Mutating an antibody Fv against an SRPBCC family protein

The target, an SRPBCC family protein from an Alphaproteobacteria bacterium: MHRLLHATAGFVVAAVLSCPAQAAVNDAAANGFSVTETAHIAAGPDKVYAELIAPSHWWSAAHSYSKDAANFSLDAKAGGCWTEKLPDGGAVCHLTVTFVDPGKSLVLHGGLGPLSGLGIAGALTYELKAANGGTDITMTYNVGGYLKDGLAAFAPPVDHVLGEQLARLKARIETGSPETK

The starting Fv, numbered sequentially along each chain: VH: EVQLQESGPSLVKPSQTLSLTCSVTGDSDSSYFLSWIRKFPGNKLEYMGYIFDDGDTGYHPSLKSRISITRDTSKNQHYLQLSSVTTEDTATYYCANGAMRYWGEGTLVTVSA VL: DIVLTQSPATLSVTPGDSVSLSCRASQSVNNLLHWYQQKSHESPRLLIKYASESVSGIPSRFSGSGSGTDFTLSINSVETEDFGMYFCQQSVSSPLTFGGGTKLEIK

Computed backbone of the complex, before any changes:
């Protein structure tokens, strides 16, 4: 029995599975919170690290003061800054690098975005591990400090922004563009 | 204690932009950002997005192309705009503080020709 | 998206009964699960935060339990002002989501 199965592409096109960055609030309390984002990137750790330290390639301009990602740079050495240039000669050091192990680990300290003006500290940690022909990247942001009504409510929006940025890093590396769906 | 109040038109025509204001009064020590939430007929709640004091925002993915949340710090007001509305956008709209402890009274917006 | 499934959809009780409302998450939300009450013509009211933490101004007859994927809101000795809708909400990952609600009504 012959069937007119001229449209069989549906079975062969297995899922256009976005291999999503995993994003979750680990814990949230008055004195701080912890968020973790994970992704598998189809590239070796050295290539992932090279893009990681070039935030102008993947960080969203929507989450910037200047609204222009080209103003970002990262001096990936202990004491270096993740810098955003501003109009009129200004600049922001969003995070200070406290540890580098090229291709393996990057640690930065500071309060991201709206947290920068509060009496808080945060440690943003990237860990890269070779796995399954690519790289497993884990980003953890641990925040602590004082806020009169507590920090817990900040955890979901911080998780949201950081999850989006990790997905943009993955998309940049795998497709050449940081734009995601 | 913070108090929130939504205001704006109760009727909007399809394809227009829905525009709402959230006015914030009372004790300032309870909120560093605000959220917008809507409740559809049939009791379905949807978190729409937030805006921080520095103007940074985050939006529900299904609304990202149509939504804008802004603020005017001098008036202690926050604004929601939702463009290209359809009858599916008929809902009661709420603003709330970041912890969603304090909510406005809500305003029903009907999208109808 | 994390789906929160509340059961039952409607619960009919007599004042004085003790009841339990269920919320099940499609994946772990740790303890980042919150409960709201909404009476007719009112805004949502936060009852329980972080699965089991009390909220100032909420009667002690309301309590929460659970972690991971299975959560319960308990109301000990329902009062007439308790009738209305109850929603769970997760804050572990974006987008933040609410359950479909349980209607608590007089029998």
């Amino acid at each position: 029995m012959h069937r007119l199965l001229h449209a069989t592409a549906g079975f062969v096109v297995a899922a256009v599975l976005s291999c999503p960055a995993q994003a979750a609030v680990n814990d949230a309390a008055a004195n701080g919170f912890s968020v973790t984002e994970t992704a598998h990137i189809a590239a070796g750790p050295d290539k992932v690290y090279a893009e990681l330290i070039a935030p102008s390639h993947w960080w969203s301009a929507a989450h910037s003061y200047s609204k222009d990602a080209a103003n970002f740079s990262l001096d990936a050495k202990a004491g270096g800054c993740w810098t955003e240039k501003l109009p009129d000669g200004g600049a922001v050091c969003h995070l200070t690098v406290t540890f580098v192990d090229p291709g393996k680990s990057l640690v930065l300290h500071g309060g991201l975005g709206p947290l920068s003006g509060l009496g808080i500290a945060g440690a943003l940690t990237y860990e890269l591990k070779a796995a399954n022909g690519g790289t497993d990247i884990t980003m953890t942001y641990n925040v602590g400090g004082y806020l009169k009504d507590g920090l817990a409510a900040f955890a979901p929006p911080v998780d949201h922004v950081l999850g989006e940025q990790l997905a943009r890093l993955k998309a940049r590396i795998e497709t050449g563009s940081p734009e995601t769906k | 204690e913070v108090q929130l109040q939504e205001s704006g038109p109760s009727l909007v025509k399809p394809s227009q932009t829905l525009s709402l204001t959230c006015s914030v009064t009372g004790d300032s020590d309870s909120s560093y950002f605000l959220s917008w939430i809507r409740k559809f007929p049939g009791n379905k709640l949807e978190y729409m997005g937030y805006i921080f004091d520095d103007g940074d925002t985050g939006y529900h993915p299904s609304l990202k192309s149509r939504i804008s949340i802004t603020r005017d710090t001098s008036k202690n007001q926050h604004y929601l705009q939702l463009s290209s509305v359809t009858t599916e956008d008929t809902a009661t709209y709420y603003c709330a503080n970041g912890a969603m402890r304090y909510w406005g009274e809500g305003t029903l917006v009907t999208v109808s020709a | 998206d994390i789906v929160l499934t509340q059961s039952p959809a409607t619960l009919s009780v007599t004042p004085g009964d003790s009841v339990s409302l269920s919320c099940r998450a499609s994946q772990s939300v740790n303890n980042l699960l919150h409960w709201y009450q909404q009476k007719s013509h009112e805004s949502p009211r936060l009852l329980i935060k972080y699965a089991s933490e009390s909220v100032s101004g909420i009667p002690s007859r309301f309590s929460g339990s659970g972690s991971g994927t299975d959560f319960t809101l308990s109301i000990n000795s329902v009062e007439t002002e308790d009738f209305g809708m109850y929603f769970c909400q997760q804050s572990v990952s974006s987008p933040l989501t609410f359950g479909g609600g349980t209607k608590l009504e007089i029998k």

Every structure and effect described here comes from computer prediction rather than measurement.

1. The first variant combines heavy R101D with light N30K. Heavy Arg101 has no stable target contact, while light Asn30 hydrogen-bonds to the backbone of target Val25. The pair is predicted to enhance affinity and becomes the template, the design on which further variants are built. Light Lys30 keeps the bond and adds packing against target Asn26, perhaps through its longer reach. Heavy Asp101 makes no stable contact either, but its contribution cannot be separated out.

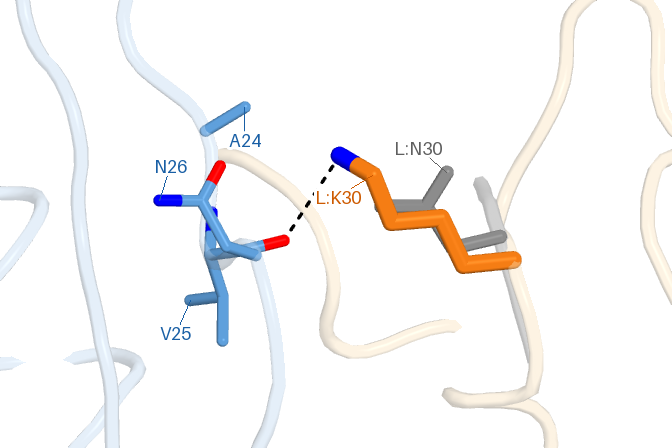
Light N30K beside target Ala24, Val25 and Asn26, with the old side chain gray, the new one orange and the target blue. These views use one predicted model apiece and draw its polar contacts as dashes; the text follows the consensus of the predictions, so the two can differ.

2. Next, heavy F52W joins light L32I/S91D. Heavy Phe52 rests on target Pro114, Phe154 and Pro157, light Leu32 on target Val25, and light Ser91 grazes target Val25 and Pro156. With these mutations, engagement will likely be severely impaired. No reliable binding arrangement emerges, so crowding by tryptophan or a charge near nonpolar residues are only guesses at the cause.

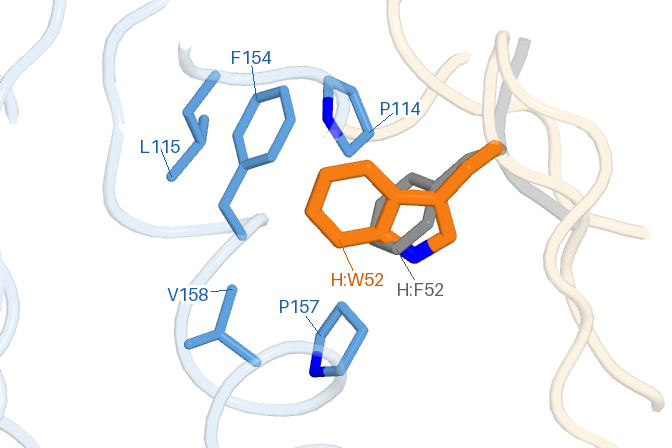
Heavy F52W among target Pro114, Leu115, Phe154, Pro157 and Val158.

3. Heavy Y32L replaces a tyrosine lying against target Leu147 and Phe154. Its predicted influence on binding is about neutral, and the template stands. Leucine keeps both contacts, suggesting that this greasy patch does not require an aromatic partner. Heavy Asp27 also gains a salt bridge to target Lys148, without evident benefit.

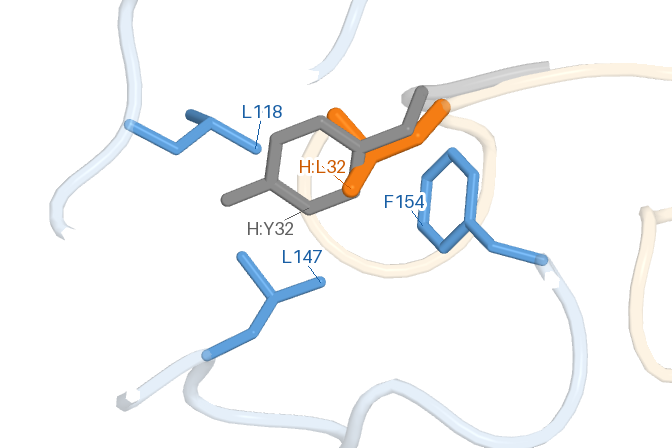
Heavy Y32L with target Leu118, Leu147 and Phe154.

4. Heavy D56Q and light K30Y alter two hydrogen-bonding residues: heavy Asp56 bonds to target His63, and light Lys30 to the target Val25 backbone. The variant loses a great deal of predicted affinity. Both bonds vanish, although heavy Gln56 still touches His63. Target His160 also loses heavy Tyr50's packing and light Ser94's hydrogen bond. Either mutation may have disturbed these polar anchors.

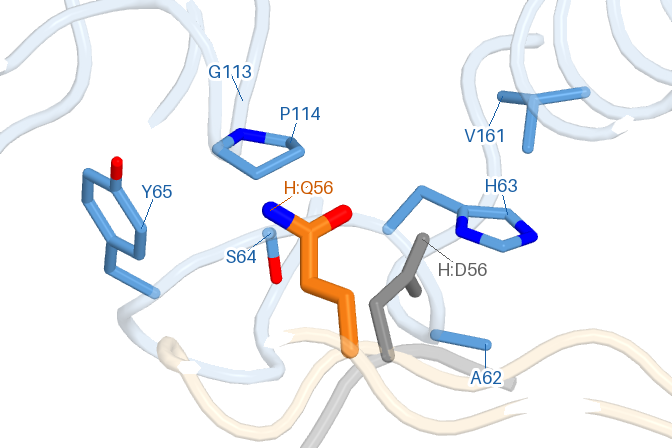
Heavy D56Q near target Ala62, His63, Ser64 and Tyr65.

5. Heavy Y32L returns within heavy Y32L/D53Y/T57A. Heavy Tyr32 touches target Leu147 and Phe154, heavy Asp53 has no lasting contact, and heavy Thr57 brushes target His63. Binding rises, per the model, making this the new template. Heavy Tyr53 hydrogen-bonds to the target Pro114 backbone and covers Pro114 and Leu118, which heavy Leu32 now reaches too. Heavy Asp29 loses its salt bridge to target Lys148. Tyrosine's mix of nonpolar ring and hydrogen bonding plausibly explains the gain, though no variant isolates it.

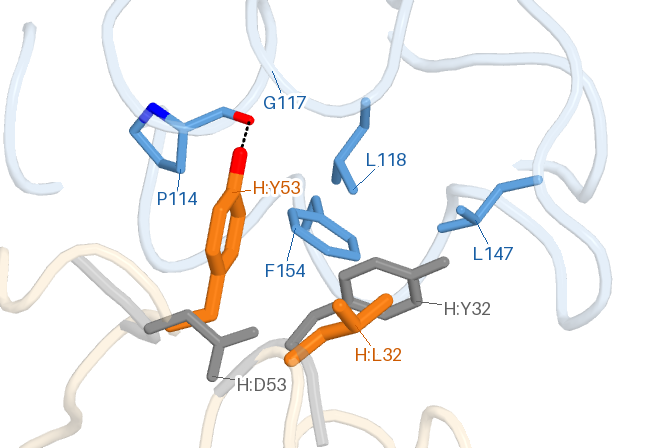
Heavy Y32L/D53Y with target Pro114, Gly117, Leu118, Leu147 and Phe154.

6. Heavy G98L adds a side chain where glycine only skims target Ala153. With it included, the binder is expected to underperform the template. The leucine meets target Ala153, Phe154 and Pro157, but heavy Leu32 loses Phe154 and heavy Phe33 loses Ala153. The added bulk seems to displace existing packing.

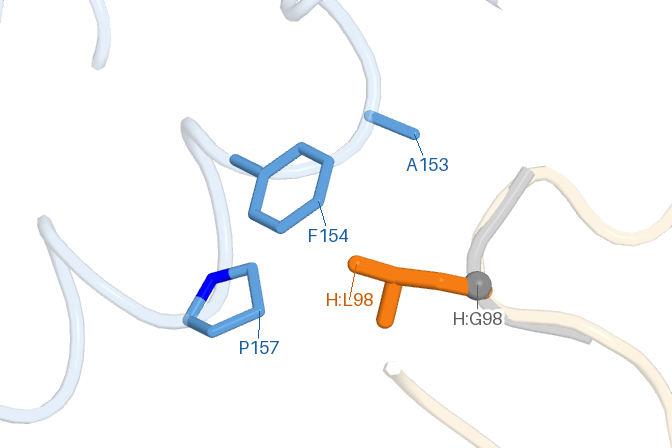
Heavy G98L facing target Ala153, Phe154 and Pro157.

7. This variant pairs heavy Y53K/Y59F with light Y50W. Heavy Tyr53 engages target Pro114 and Leu118, heavy Tyr59 grazes target His160, and light Tyr50 sits on target Ala152. Together the mutations reduce predicted affinity. Light Trp50 additionally reaches target Ala28, but heavy Lys53 finds no stable partner and heavy Leu32 leaves target Leu118. A charged, flexible chain probably substitutes poorly for the ring on this nonpolar surface.

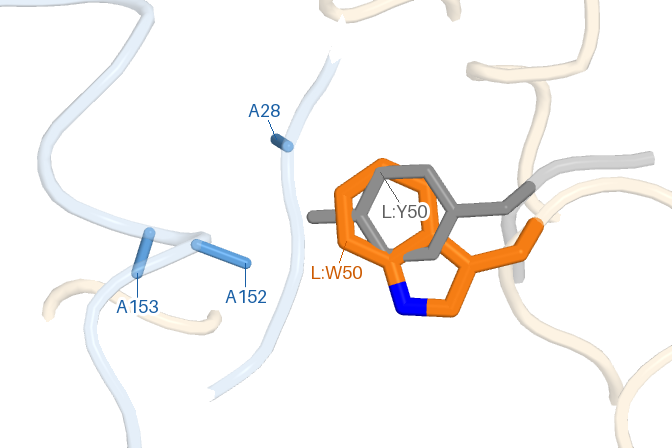
Light Y50W beside target Ala28, Ala152 and Ala153.

8. Heavy G98M revisits the glycine near target Ala153. Engagement will likely be impaired. Methionine contacts target Ala153 and Pro157, while heavy Leu32 loses target Leu118, Leu147 and Phe154. As with leucine, filling this space appears to cost more than it provides.

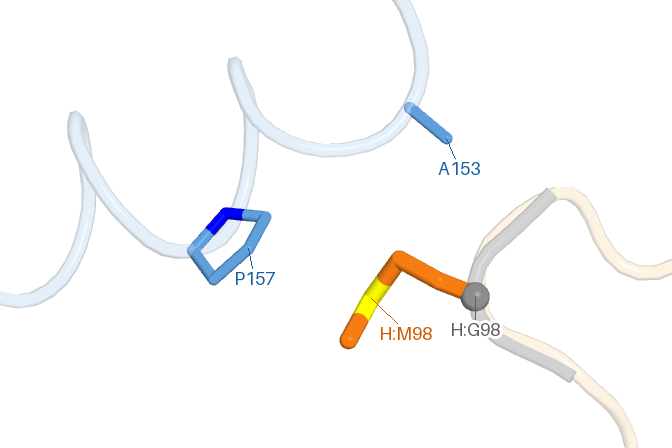
Heavy G98M with target Ala153 and Pro157.

9. Heavy F33Q/Y53G/G98S changes the phenylalanine on target Ala153, Phe154 and Pro157, the tyrosine on target Pro114 and Leu118, and the glycine near Ala153. The combination disfavors binding in the model. Heavy Gln33 hydrogen-bonds to the target Ala153 backbone, but the packing of both rings is gone, heavy Ser98 makes only glancing contact, and heavy Leu32 loses target Leu118. The new bond apparently cannot repay the lost hydrophobic cover.

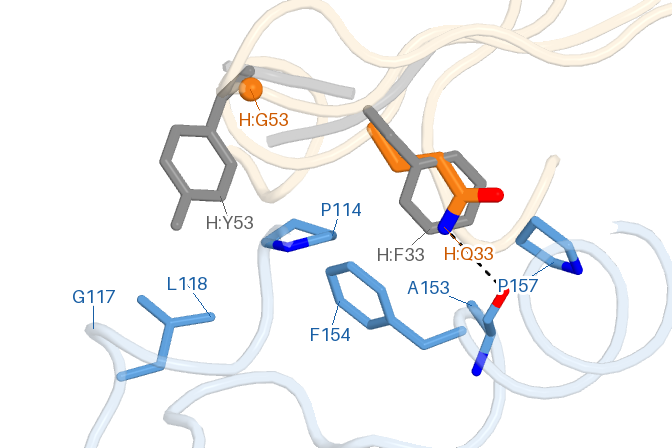
Heavy F33Q/Y53G with target Pro114, Gly117, Leu118, Ala153, Phe154 and Pro157.

10. Heavy F33D accompanies light K30Y/S93P. Heavy Phe33 covers target Ala153, Phe154 and Pro157, light Lys30 contacts target Val25 and Asn26, and light Ser93 skims target Ala23, Ala24 and Asp159. Predicted affinity falls sharply, and the model finds no convincing placement for the binder. Burying aspartate against nonpolar residues would be costly, but either light mutation could also be responsible.

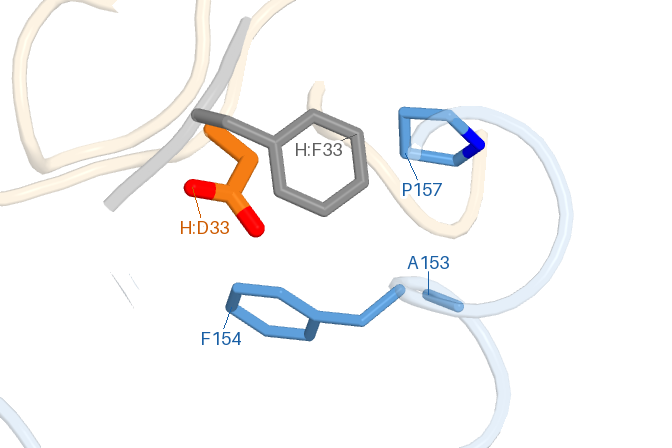
Heavy F33D, overlaid on the template's pose, with target Ala153, Phe154 and Pro157.

11. Heavy F52V/Y53W/D54L replaces three neighbors on target Pro114. Heavy Phe52 also touches target Phe154 and Pro157, and heavy Tyr53 touches target Leu118. Binding drops steeply, per the model. Heavy Val52 retains only Pro157, while heavy Leu54 stays on Pro114. Heavy Trp53 meets target Pro114, Leu115 and Phe154 without the backbone bond, and heavy Leu32 loses its packing. Shape evidently matters here as well as hydrophobicity.

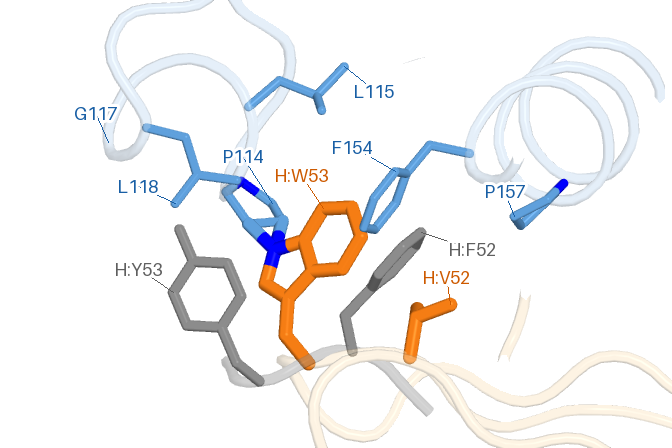
Heavy F52V/Y53W with target Pro114, Leu115, Gly117, Leu118, Phe154 and Pro157.

12. Light L32F enlarges the leucine resting on target Val25. This variant is expected to track the template closely and is not adopted. The ring spreads across target Val25, Asn26, Asp27 and Ala28. The broader contact does not explain the flat result, though the site seems to have room.

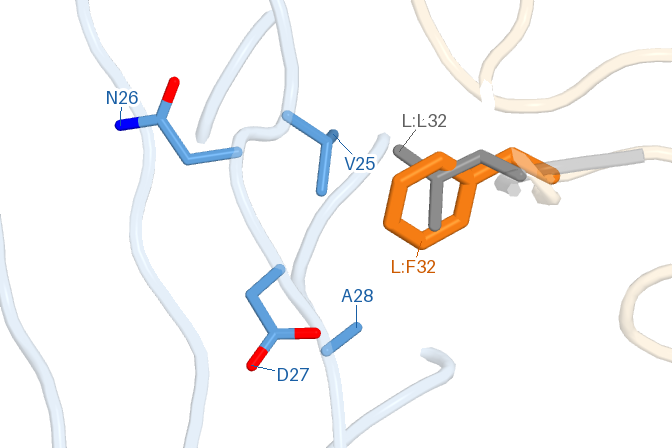
Light L32F along target Val25, Asn26, Asp27 and Ala28.

13. Heavy Y50N/A57L comes with light S91W. Heavy Tyr50 hydrogen-bonds to the target Pro157 backbone and leans on Pro157 and His160. Heavy Ala57 grazes target His63, and light Ser91 grazes target Val25 and Pro156. The set is predicted to reduce affinity greatly. Heavy Asn50 hardly reaches Pro157, and heavy Leu57 adds little. Light Trp91 gains packing on target Ala153 and Pro156, while heavy Leu32 loses target Leu118. Losing the tyrosine is a likely cause, though tryptophan's bulk may contribute.

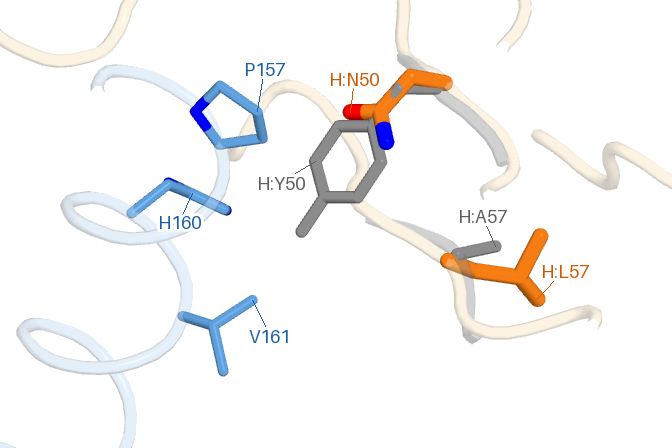
Heavy Y50N/A57L with target Pro157, His160 and Val161.

14. Heavy F33L trims the residue on target Ala153, Phe154 and Pro157. Engagement will likely be enhanced, and this variant becomes the template. Leucine gives up Ala153 but holds the other two. Contacts alone do not explain the gain; a smaller nonpolar side chain may simply fit more comfortably.

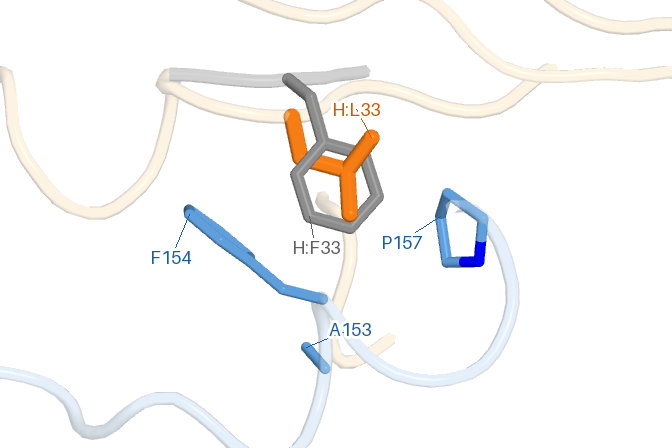
Heavy F33L against target Ala153, Phe154 and Pro157.

The best design carries heavy Y32L/F33L/D53Y/T57A/R101D and light N30K. Its interface is modelled with confidence, and its predicted binding far exceeds that of the start.

Its sequence is: VH: EVQLQESGPSLVKPSQTLSLTCSVTGDSDSSLLLSWIRKFPGNKLEYMGYIFYDGDAGYHPSLKSRISITRDTSKNQHYLQLSSVTTEDTATYYCANGAMDYWGEGTLVTVSA VL: DIVLTQSPATLSVTPGDSVSLSCRASQSVKNLLHWYQQKSHESPRLLIKYASESVSGIPSRFSGSGSGTDFTLSINSVETEDFGMYFCQQSVSSPLTFGGGTKLEIK

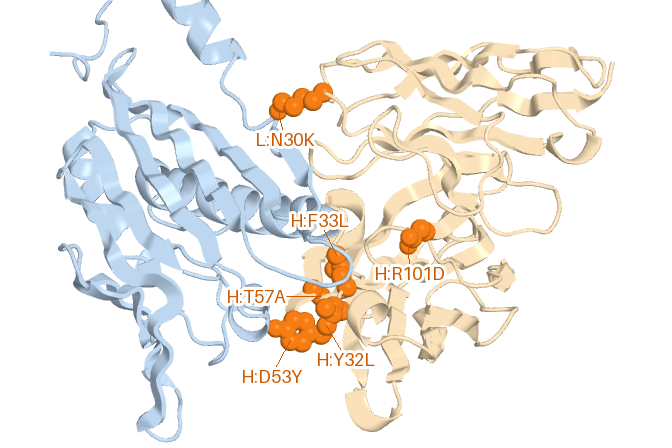
The final complex, with the target pale blue, the binder pale orange and the mutated side chains as orange spheres.

The predictions favor well-fitted nonpolar cover over target Pro114, Leu118, Leu147, Phe154 and Pro157. Leucine suits heavy 33, and leucine or tyrosine suits heavy 32. The favored designs keep phenylalanine at heavy 52 and tyrosines at heavy 50 and 53, which also hydrogen-bond to the target backbone.

Around this core, they retain heavy Asp56 on target His63, light Ser94 on target His160, and light Lys30 and Val92 on the target Val25 backbone. Heavy Asp27 and Lys64 form salt bridges with target Lys148 and Glu164, though neither was mutated.

The predictions argue against bulk at heavy 98, where glycine does best. Less directly, since these came in combinations, they disfavor polar residues at heavy 33, replacing the rings at heavy 50, 52 and 53, and tyrosine at light 30. Above all, they discourage new contacts that displace the existing hydrophobic packing.